The target was a bacterial 4'-phosphopantetheinyl transferase superfamily protein.

Target sequence: MNYPRLVVLRDEDPVHLRQRTRNLPGRGHQSRSYADPLSVAAWWTSAVGVDVVRPVNDDHFSLEQRSFRDVMLSPLDLEALTRTPDISAWDIWSSKEAAAKAMGNPLSYIPHQHFSPALWPNGEFGKWRVSRIDNLPDDYLGWVVFELSAHLGA

Starting binder sequence: NKKIRKLKHKLRILRRFIRALERVIDELEERLKELKKKGDSEENREEAKRIEELLAKVKELLEKLKEQYAEAKKEYNKLKKDDDDDDD

In silico complex, binder last:
Amino acid sequence: MNYPRLVVLRDEDPVHLRQRTRNLPGRGHQSRSYADPLSVAAWWTSAVGVDVVRPVNDDHFSLEQRSFRDVMLSPLDLEALTRTPDISAWDIWSSKEAAAKAMGNPLSYIPHQHFSPALWPNGEFGKWRVSRIDNLPDDYLGWVVFELSAHLGA
Amino acid sequence: NKKIRKLKHKLRILRRFIRALERVIDELEERLKELKKKGDSEENREEAKRIEELLAKVKELLEKLKEQYAEAKKEYNKLKKDDDDDDD
Repeated sequence: MNYPRLVVLRDEDPVHLRQRTRNLPGRGHQSRSYADPLSVAAWWTSAVGVDVVRPVNDDHFSLEQRSFRDVMLSPLDLEALTRTPDISAWDIWSSKEAAAKAMGNPLSYIPHQHFSPALWPNGEFGKWRVSRIDNLPDDYLGWVVFELSAHLGA
Repeated sequence: NKKIRKLKHKLRILRRFIRALERVIDELEERLKELKKKGDSEENREEAKRIEELLAKVKELLEKLKEQYAEAKKEYNKLKKDDDDDDD
């Protein structure tokens, strides 16, 4: 298996959504993310992190603002964004959330000298892989980051 | 009611960013503390300088987000109260 198993649920009751998501059957390491009324759960044989978000489009809140860019983007990210028209600042944030969860490391939100996970060449960085989650409802985006060491351990 | 739902969603998003940045600050401060224990070398001084500069930027962003959260929360509470009063 070369990709985590993903399940998307919808429930208008936030408590019930979380109960149902936690109770989903699956094997291996699990990661969950909530953007009410949606949840996404992922299972993988090794480390995995998943994130889903419904972007905010607001005049007073923008991920394009300088303060966000100064914290979240490296010079390499800025160069890569010109070549990656499908990737928004929200994709960058969501992929960083997924990476932080997979790696257990809050500094994954802040790449110092390398591409953000959404911009990794070929979706790869060492043993780590990243993929956009397909087939989410309109207005949602999501990302999964996972470790290939189970593959290499074959 | 649509405006109330939009504000509730914005507040949830802001809370996610705030919590993430707070965890980043905690980790960066711990790394700086450990670097100071390793002693005084040029490499350690340069890394500490990079961490301090990044901390300043993260803290600035965090304070901006907290201000936005407080403003949105105030507006949400005002609209929620007016909505409840109108229904009664």

All structures and binding effects described here were inferred by computation, not observed experimentally.

## Variant 1

The predicted outcome of p.Arg16Val, p.Glu27Ala and p.Lys74Val was a large loss of binding relative to the starting design. In the binder's first helix, Arg16 had formed salt bridges with target Asp51 and Glu97 and a hydrogen bond to the Val52 backbone. Short, uncharged valine could form none of these, which probably contributed to the loss. Binder Ala27 retained target Leu107 but lost Pro106, while position 74 made no steady contact either way.

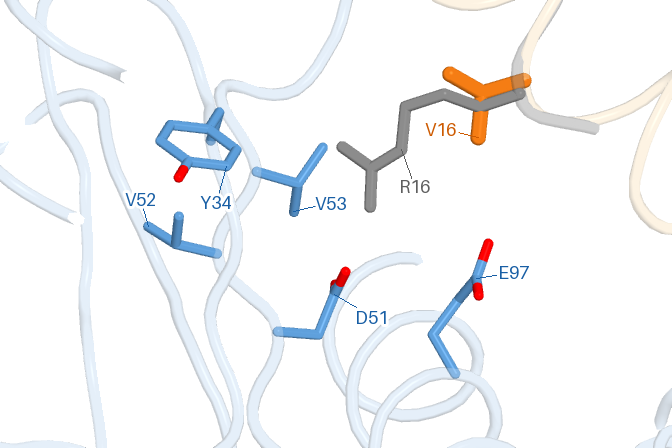
Binder p.Arg16Val, with the old side chain in gray, the new in orange, and target residues including Asp51, Val52 and Glu97 in blue. Dashes in these pictures mark polar contacts in a single prediction; the text follows the consensus of the predictions, so the two can differ.

## Variant 2

The p.Arg12Lys, p.Phe17Pro and p.Arg23Phe variant was predicted to bind far worse. Binder Phe17 had sat among target Phe61, Leu63, Trp90 and Trp93, and binder Arg23 had hydrogen-bonded to target Tyr109. The variant could not be placed reliably, so its contacts were unknown. Proline lacks a backbone amide hydrogen and may have disrupted the first helix where it met this hydrophobic cluster.

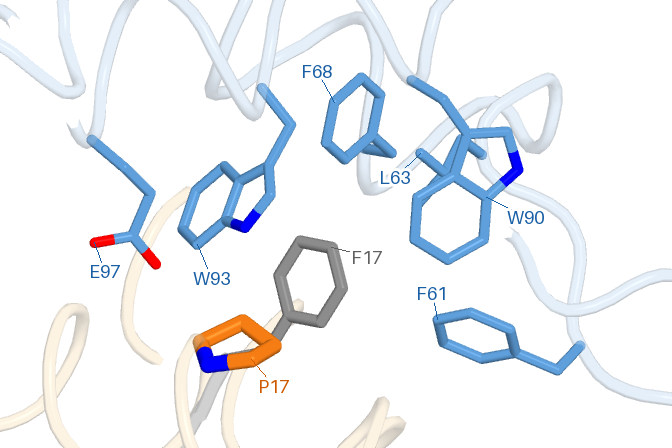
Binder p.Phe17Pro, laid onto the earlier design's pose, beside target Phe61, Leu63, Trp90 and Trp93.

## Variant 3

Once p.Ala20Val, p.Glu27Asp and p.Lys57Arg were in the sequence, predicted affinity was much lower. Binder Val20 still met target Trp93 and Tyr109, and position 57 stayed peripheral. However, binder positions 24 and 27 lost target Pro106, and binder Leu28 and Arg31 lost target Leu107. The bulkier valine or shorter aspartate may have loosened the helix from this loop.

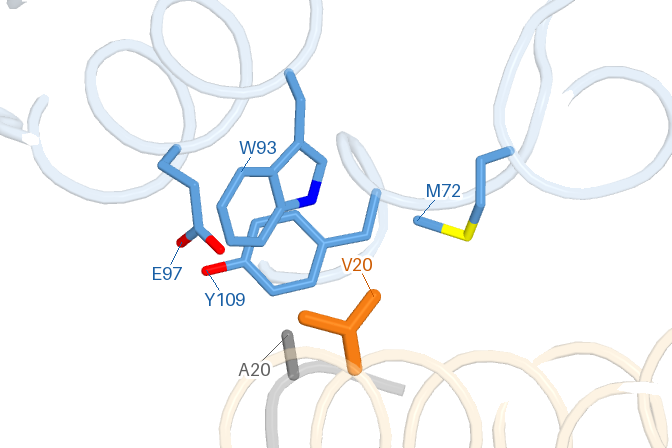
Binder p.Ala20Val with target Met72, Trp93, Glu97 and Tyr109.

## Variant 4

The computed result of p.Phe17Val, p.Arg31Phe and p.Leu61His was a severe loss of binding. Binder Val17 reached target Phe61 and Trp93 but no longer Leu63 or Trp90, and binder Phe31 gave up target Leu107. On the binder's second helix, Leu61 had rested against target Ser67, Phe68 and Val71, whereas the more polar histidine lost Phe68. Reduced hydrophobic coverage was a plausible cause.

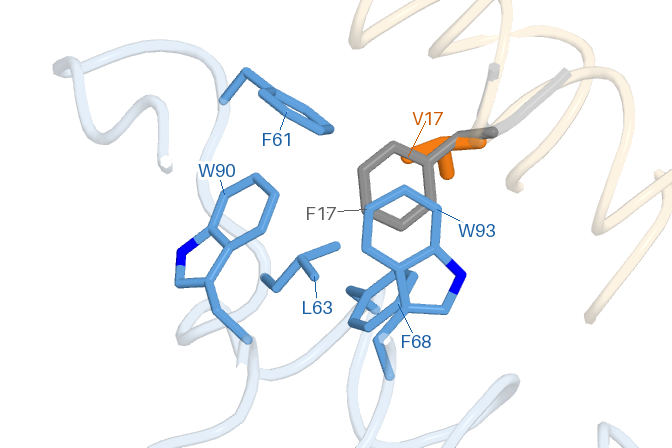
Binder p.Phe17Val among target Phe61, Leu63, Trp90 and Trp93.

## Variant 5

The p.Lys10Arg, p.Phe17Trp and p.Leu61Tyr variant was expected to bind much more weakly. No dependable complex emerged to explain why. Arginine preserved the charge with which binder Lys10 had paired with target Asp58, so crowding by the enlarged side chains at binder positions 17 and 61 seemed the likelier problem.

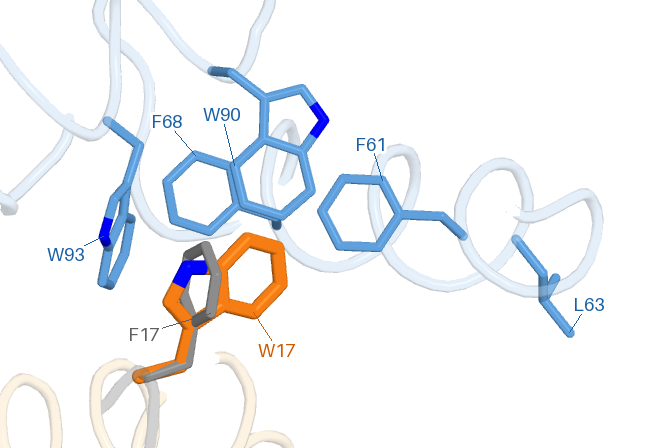
Binder p.Phe17Trp with target Phe61, Phe68, Trp90 and Trp93.

## Variant 6

With p.His9Phe, p.Phe17Asn and p.Leu65Tyr in place, modelled affinity fell sharply. The binder's position was uncertain, leaving only the old contacts as a guide. Phenylalanine could not reproduce the hydrogen bond from binder His9 to the target Arg54 backbone, and polar asparagine was presumably costly to bury in the hydrophobic cluster. Tyrosine also added bulk where binder Leu65 had touched target Phe61.

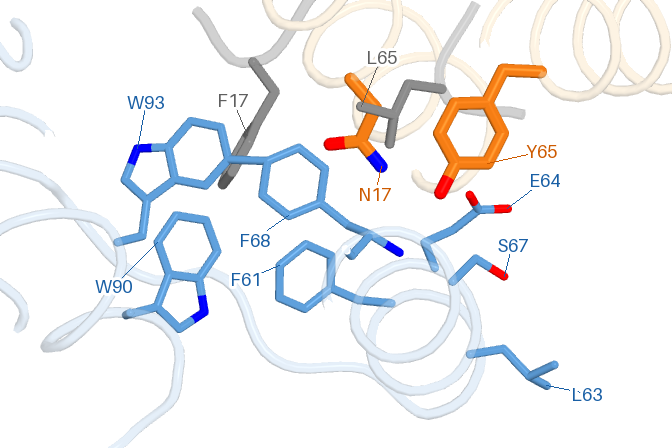
Binder p.Phe17Asn and p.Leu65Tyr near target Phe61, Leu63, Ser67 and Trp93.

## Variant 7

The predicted outcome of p.His9Asn, p.Arg12His and p.Leu54Met was no real change in binding. Binder Asn9 kept the hydrogen bond to the target Arg54 backbone. Binder His12 removed a positive charge near target Arg18 and bonded to the Tyr34 backbone, while binder Met54 reached target Pro111 as well as Ile110. These gains may have been offset as binder Ala20 lost target Trp93 and binder Leu65 lost target Phe61. The starting design remained the running best.

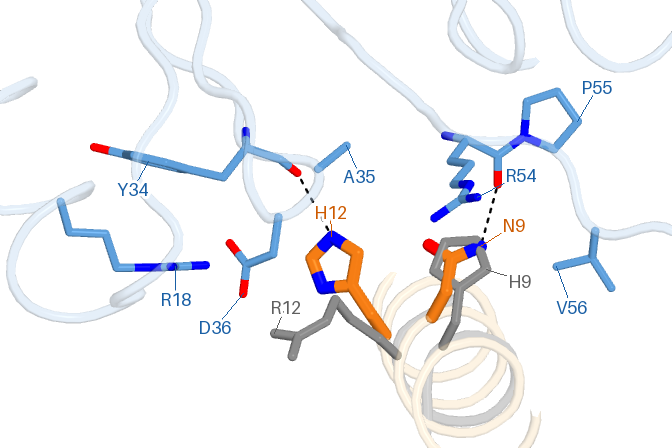
Binder p.His9Asn and p.Arg12His with target Arg18, Tyr34 and Arg54.

## Variant 8

The p.Arg16Val, p.Lys59Asn and p.Gln68Leu variant was computed to bind far worse. Valine again removed the salt bridges to target Asp51 and Glu97, a likely source of the loss. Binder position 68 exchanged a hydrogen bond to the target His60 backbone for nonpolar contact with Phe61. Binder position 59 stayed outside the interface, although neighbouring Val58 lost target Val71.

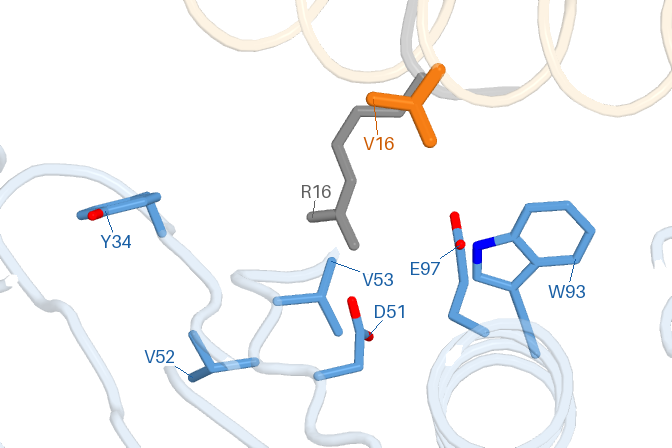
Binder p.Arg16Val beside target Asp51, Val52, Trp93 and Glu97.

## Variant 9

Once p.Arg12Leu, p.Arg16Asn and p.Leu61Phe were introduced, expected affinity was far lower. The model gave no trustworthy binding arrangement. Neutral asparagine could not replace the salt bridges of binder Arg16, and phenylalanine may have fitted poorly where leucine had lain against target Ser67, Phe68 and Val71.

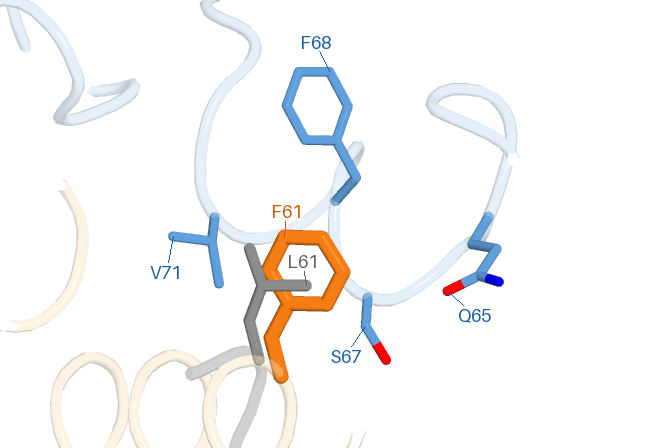
Binder p.Leu61Phe with target Gln65, Ser67, Phe68 and Val71.

## Variant 10

The modelled effect of p.His9Asn, p.Arg16Val and p.Arg23Ala was a large loss of binding. Binder Asn9 preserved its hydrogen bond, but Ala23 lost the one to target Tyr109, and binder Val16 only grazed target Trp93 and Glu97. The recurrence of a large loss with Val16, each time alongside different replacements, pointed to the missing salt bridges.

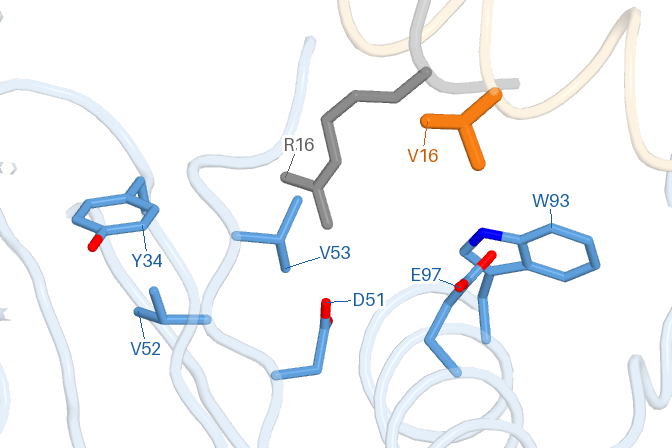
Binder p.Arg16Val near target Tyr34, Asp51, Trp93 and Glu97.

## Variant 11

The p.Arg12Asn, p.Phe17Leu and p.Leu54Trp variant was predicted to bind about as well as the running best and was not retained. Binder Leu17 lost target Trp90 but kept Phe61, Trp93 and, unlike valine, Leu63, suggesting that an aromatic ring was dispensable given enough hydrophobic reach. Binder Asn12 made no steady contact, and Trp54 merely brushed target Ile110 and Pro111. Relief of repulsion near target Arg18 may have balanced the reduced packing.

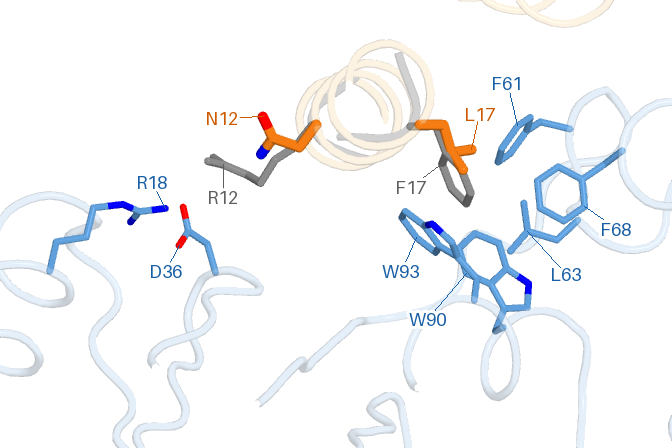
Binder p.Phe17Leu and p.Arg12Asn with target Arg18, Phe61, Leu63 and Trp93.

## Variant 12

With p.His9Asn, p.Phe17Met and p.Asp83Trp in the sequence, predicted affinity was higher, and this variant became the running best. Binder Met17 maintained contact with target Phe61, Leu63, Trp90 and Trp93, perhaps because its flexible chain adapted to the surrounding rings. Binder Asn9 kept its hydrogen bond, and Trp83 had no stable target partner.

Nearby packing shifted: binder Lys10 lay against target Val56 and Phe61 instead of Asp58, binder Ile13 exchanged target Val56 for Val53, and binder Ala20 lost target Trp93. The gain could not be assigned to any single replacement.

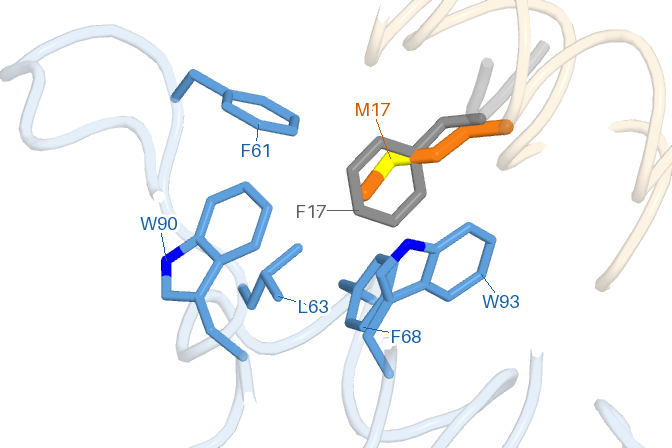
Binder p.Phe17Met among target Phe61, Leu63, Trp90 and Trp93.

## Variant 13

The computed outcome of p.Arg16Lys, p.Met17Trp and p.Leu65Val was a loss of binding against the new running best. Binder Lys16 kept the salt bridge to target Asp51 but touched Glu97 without forming one. Binder Trp17 lost target Phe61, and binder Val65 lost leucine's faint contact with that residue. Lysine may have spanned the acidic pair less well than arginine's broad guanidinium group, and tryptophan may have suited the cluster poorly.

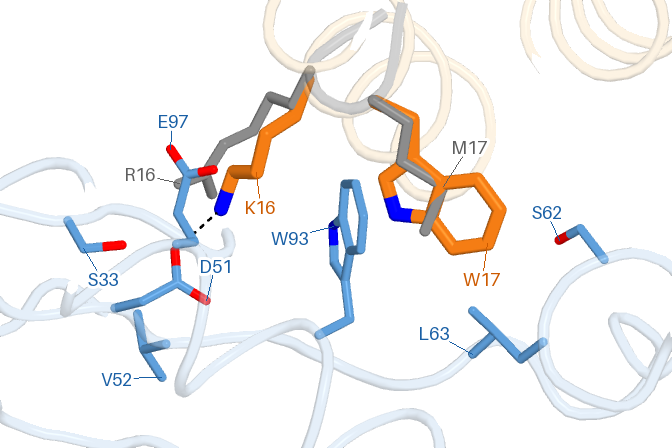
Binder p.Met17Trp and p.Arg16Lys with target Asp51, Leu63, Trp93 and Glu97.

## Variant 14

The p.Leu14Tyr, p.Ala20Tyr and p.Leu61Met variant was modelled as binding worse. Binder Tyr14 and Met61 kept their predecessors' partners, whereas Tyr20 exchanged target Tyr109 for Met72 and Trp93. Binder Lys10 and Ile13 also lost target Phe61 and Val53, respectively. Added bulk may have displaced the first helix, although the contacts did not single out a cause.

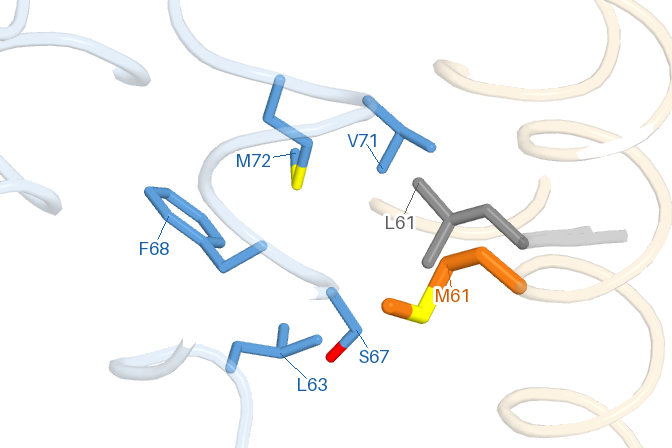
Binder p.Leu61Met beside target Ser67, Phe68 and Val71.

## Variant 15

Once p.Asn9Gln, p.Val24Arg and p.Leu54Tyr were present, computed affinity dropped steeply. Binder Val24 had nestled against target Pro106, Tyr109 and Ile110, but arginine left this patch and only skimmed Met72. A long, charged side chain was probably ill suited to that nonpolar surface. Binder Gln9 lost the hydrogen bond to target Arg54, and binder Tyr54 traded contact with target Ile110 for a hydrogen bond to the Val71 backbone.

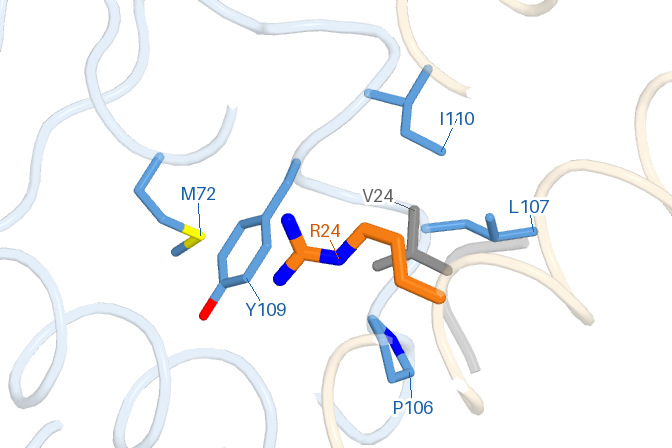
Binder p.Val24Arg with target Met72, Pro106, Tyr109 and Ile110.

## Variant 16

The expected result of p.Arg5His, p.Met17Tyr and p.Val24Leu was a large loss of binding. The complex was too uncertain for new contacts to be assigned. Binder Arg5 had scarcely reached target Glu12, so the other replacements were more suspect. Tyrosine may have forced a hydroxyl into the hydrophobic cluster, and leucine may have crowded the target loop around Pro106.

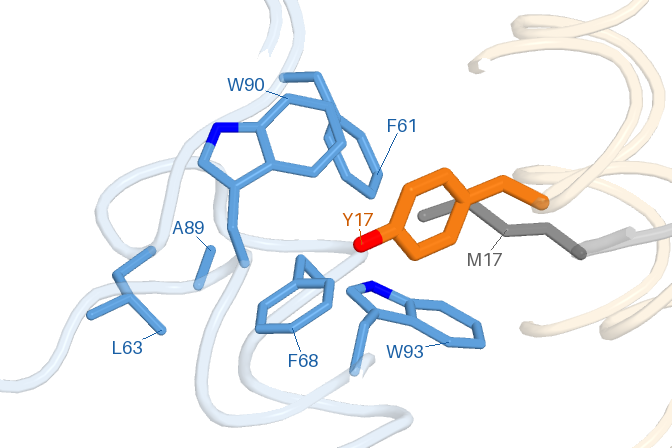
Binder p.Met17Tyr near target Phe61, Ala89, Trp90 and Trp93.

## Variant 17

The p.Leu21Phe, p.Arg23Ala and p.Leu54Met variant was predicted to bind better and became the running best. Binder Leu21 had touched target Met72, whereas phenylalanine engaged Phe68, Val71 and Trp93, plausibly extending the hydrophobic interface through ring contacts. Binder Ala23 settled against target Pro106, which arginine had hardly reached in the previous running best. Binder Met54 kept target Ile110, now also contacted by binder Leu28. Binder Lys10 and Met17 lost target Phe61 and Leu63, respectively. The individual contributions of the replacements remained unresolved.

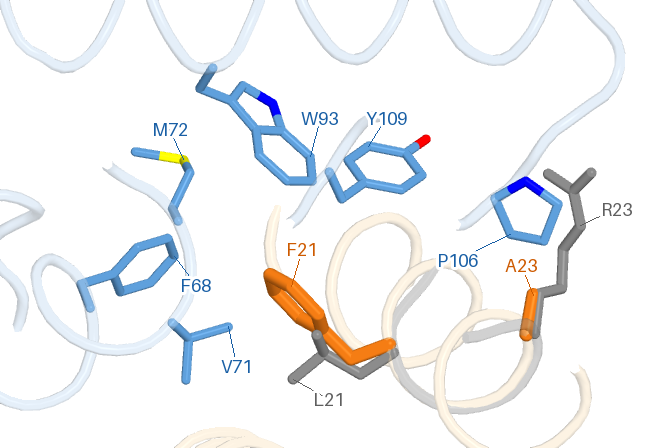
Binder p.Leu21Phe and p.Arg23Ala with target Phe68, Val71, Trp93 and Pro106.

## Preferences of the target

Variant 17 was the best design overall and was predicted to bind better than the starting design. It carried p.His9Asn, p.Phe17Met, p.Leu21Phe, p.Arg23Ala, p.Leu54Met and p.Asp83Trp.

Final binder sequence: NKKIRKLKNKLRILRRMIRAFEAVIDELEERLKELKKKGDSEENREEAKRIEEMLAKVKELLEKLKEQYAEAKKEYNKLKKDWDDDDD

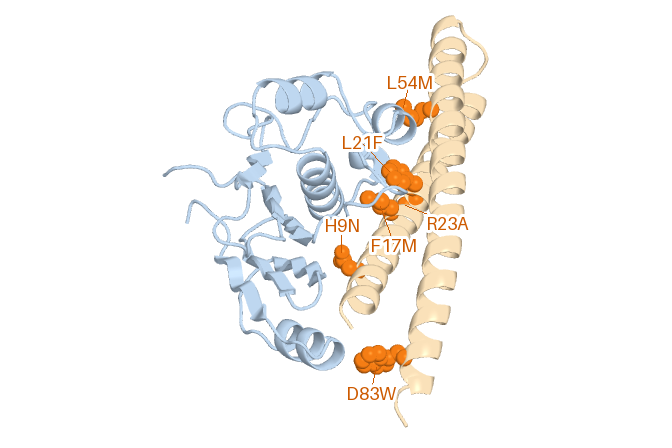
The final complex, with the target in pale blue, the binder in pale orange and side chains differing from the start as orange spheres.

Because replacements were always combined, preferences at single positions remained inferences. The predictions favored an interface carried mainly by the binder's first helix, with Met17 and Phe21 against the aromatic cluster of target Phe61, Phe68, Trp90 and Trp93. Phenylalanine and leucine also appeared acceptable at binder position 17. Beside this core, they favored binder Arg16 facing target Asp51 and Glu97, with the Glu97 salt bridge persisting in the final design, and asparagine or histidine at binder position 9 to bond to the target Arg54 backbone.

Along the target loop from Pro106 to Ile110, the predictions favored compact nonpolar side chains, namely binder Ala20, Val24 and, in the final combination, Ala23. The second helix contributed Leu61 against target Ser67, Phe68 and Val71, and methionine or leucine at position 54 against target Ile110. The predictions disfavored every variant that replaced binder Arg16 or Leu61, enlarged Ala20 or Val24, or placed proline, valine, asparagine, tyrosine or tryptophan at position 17.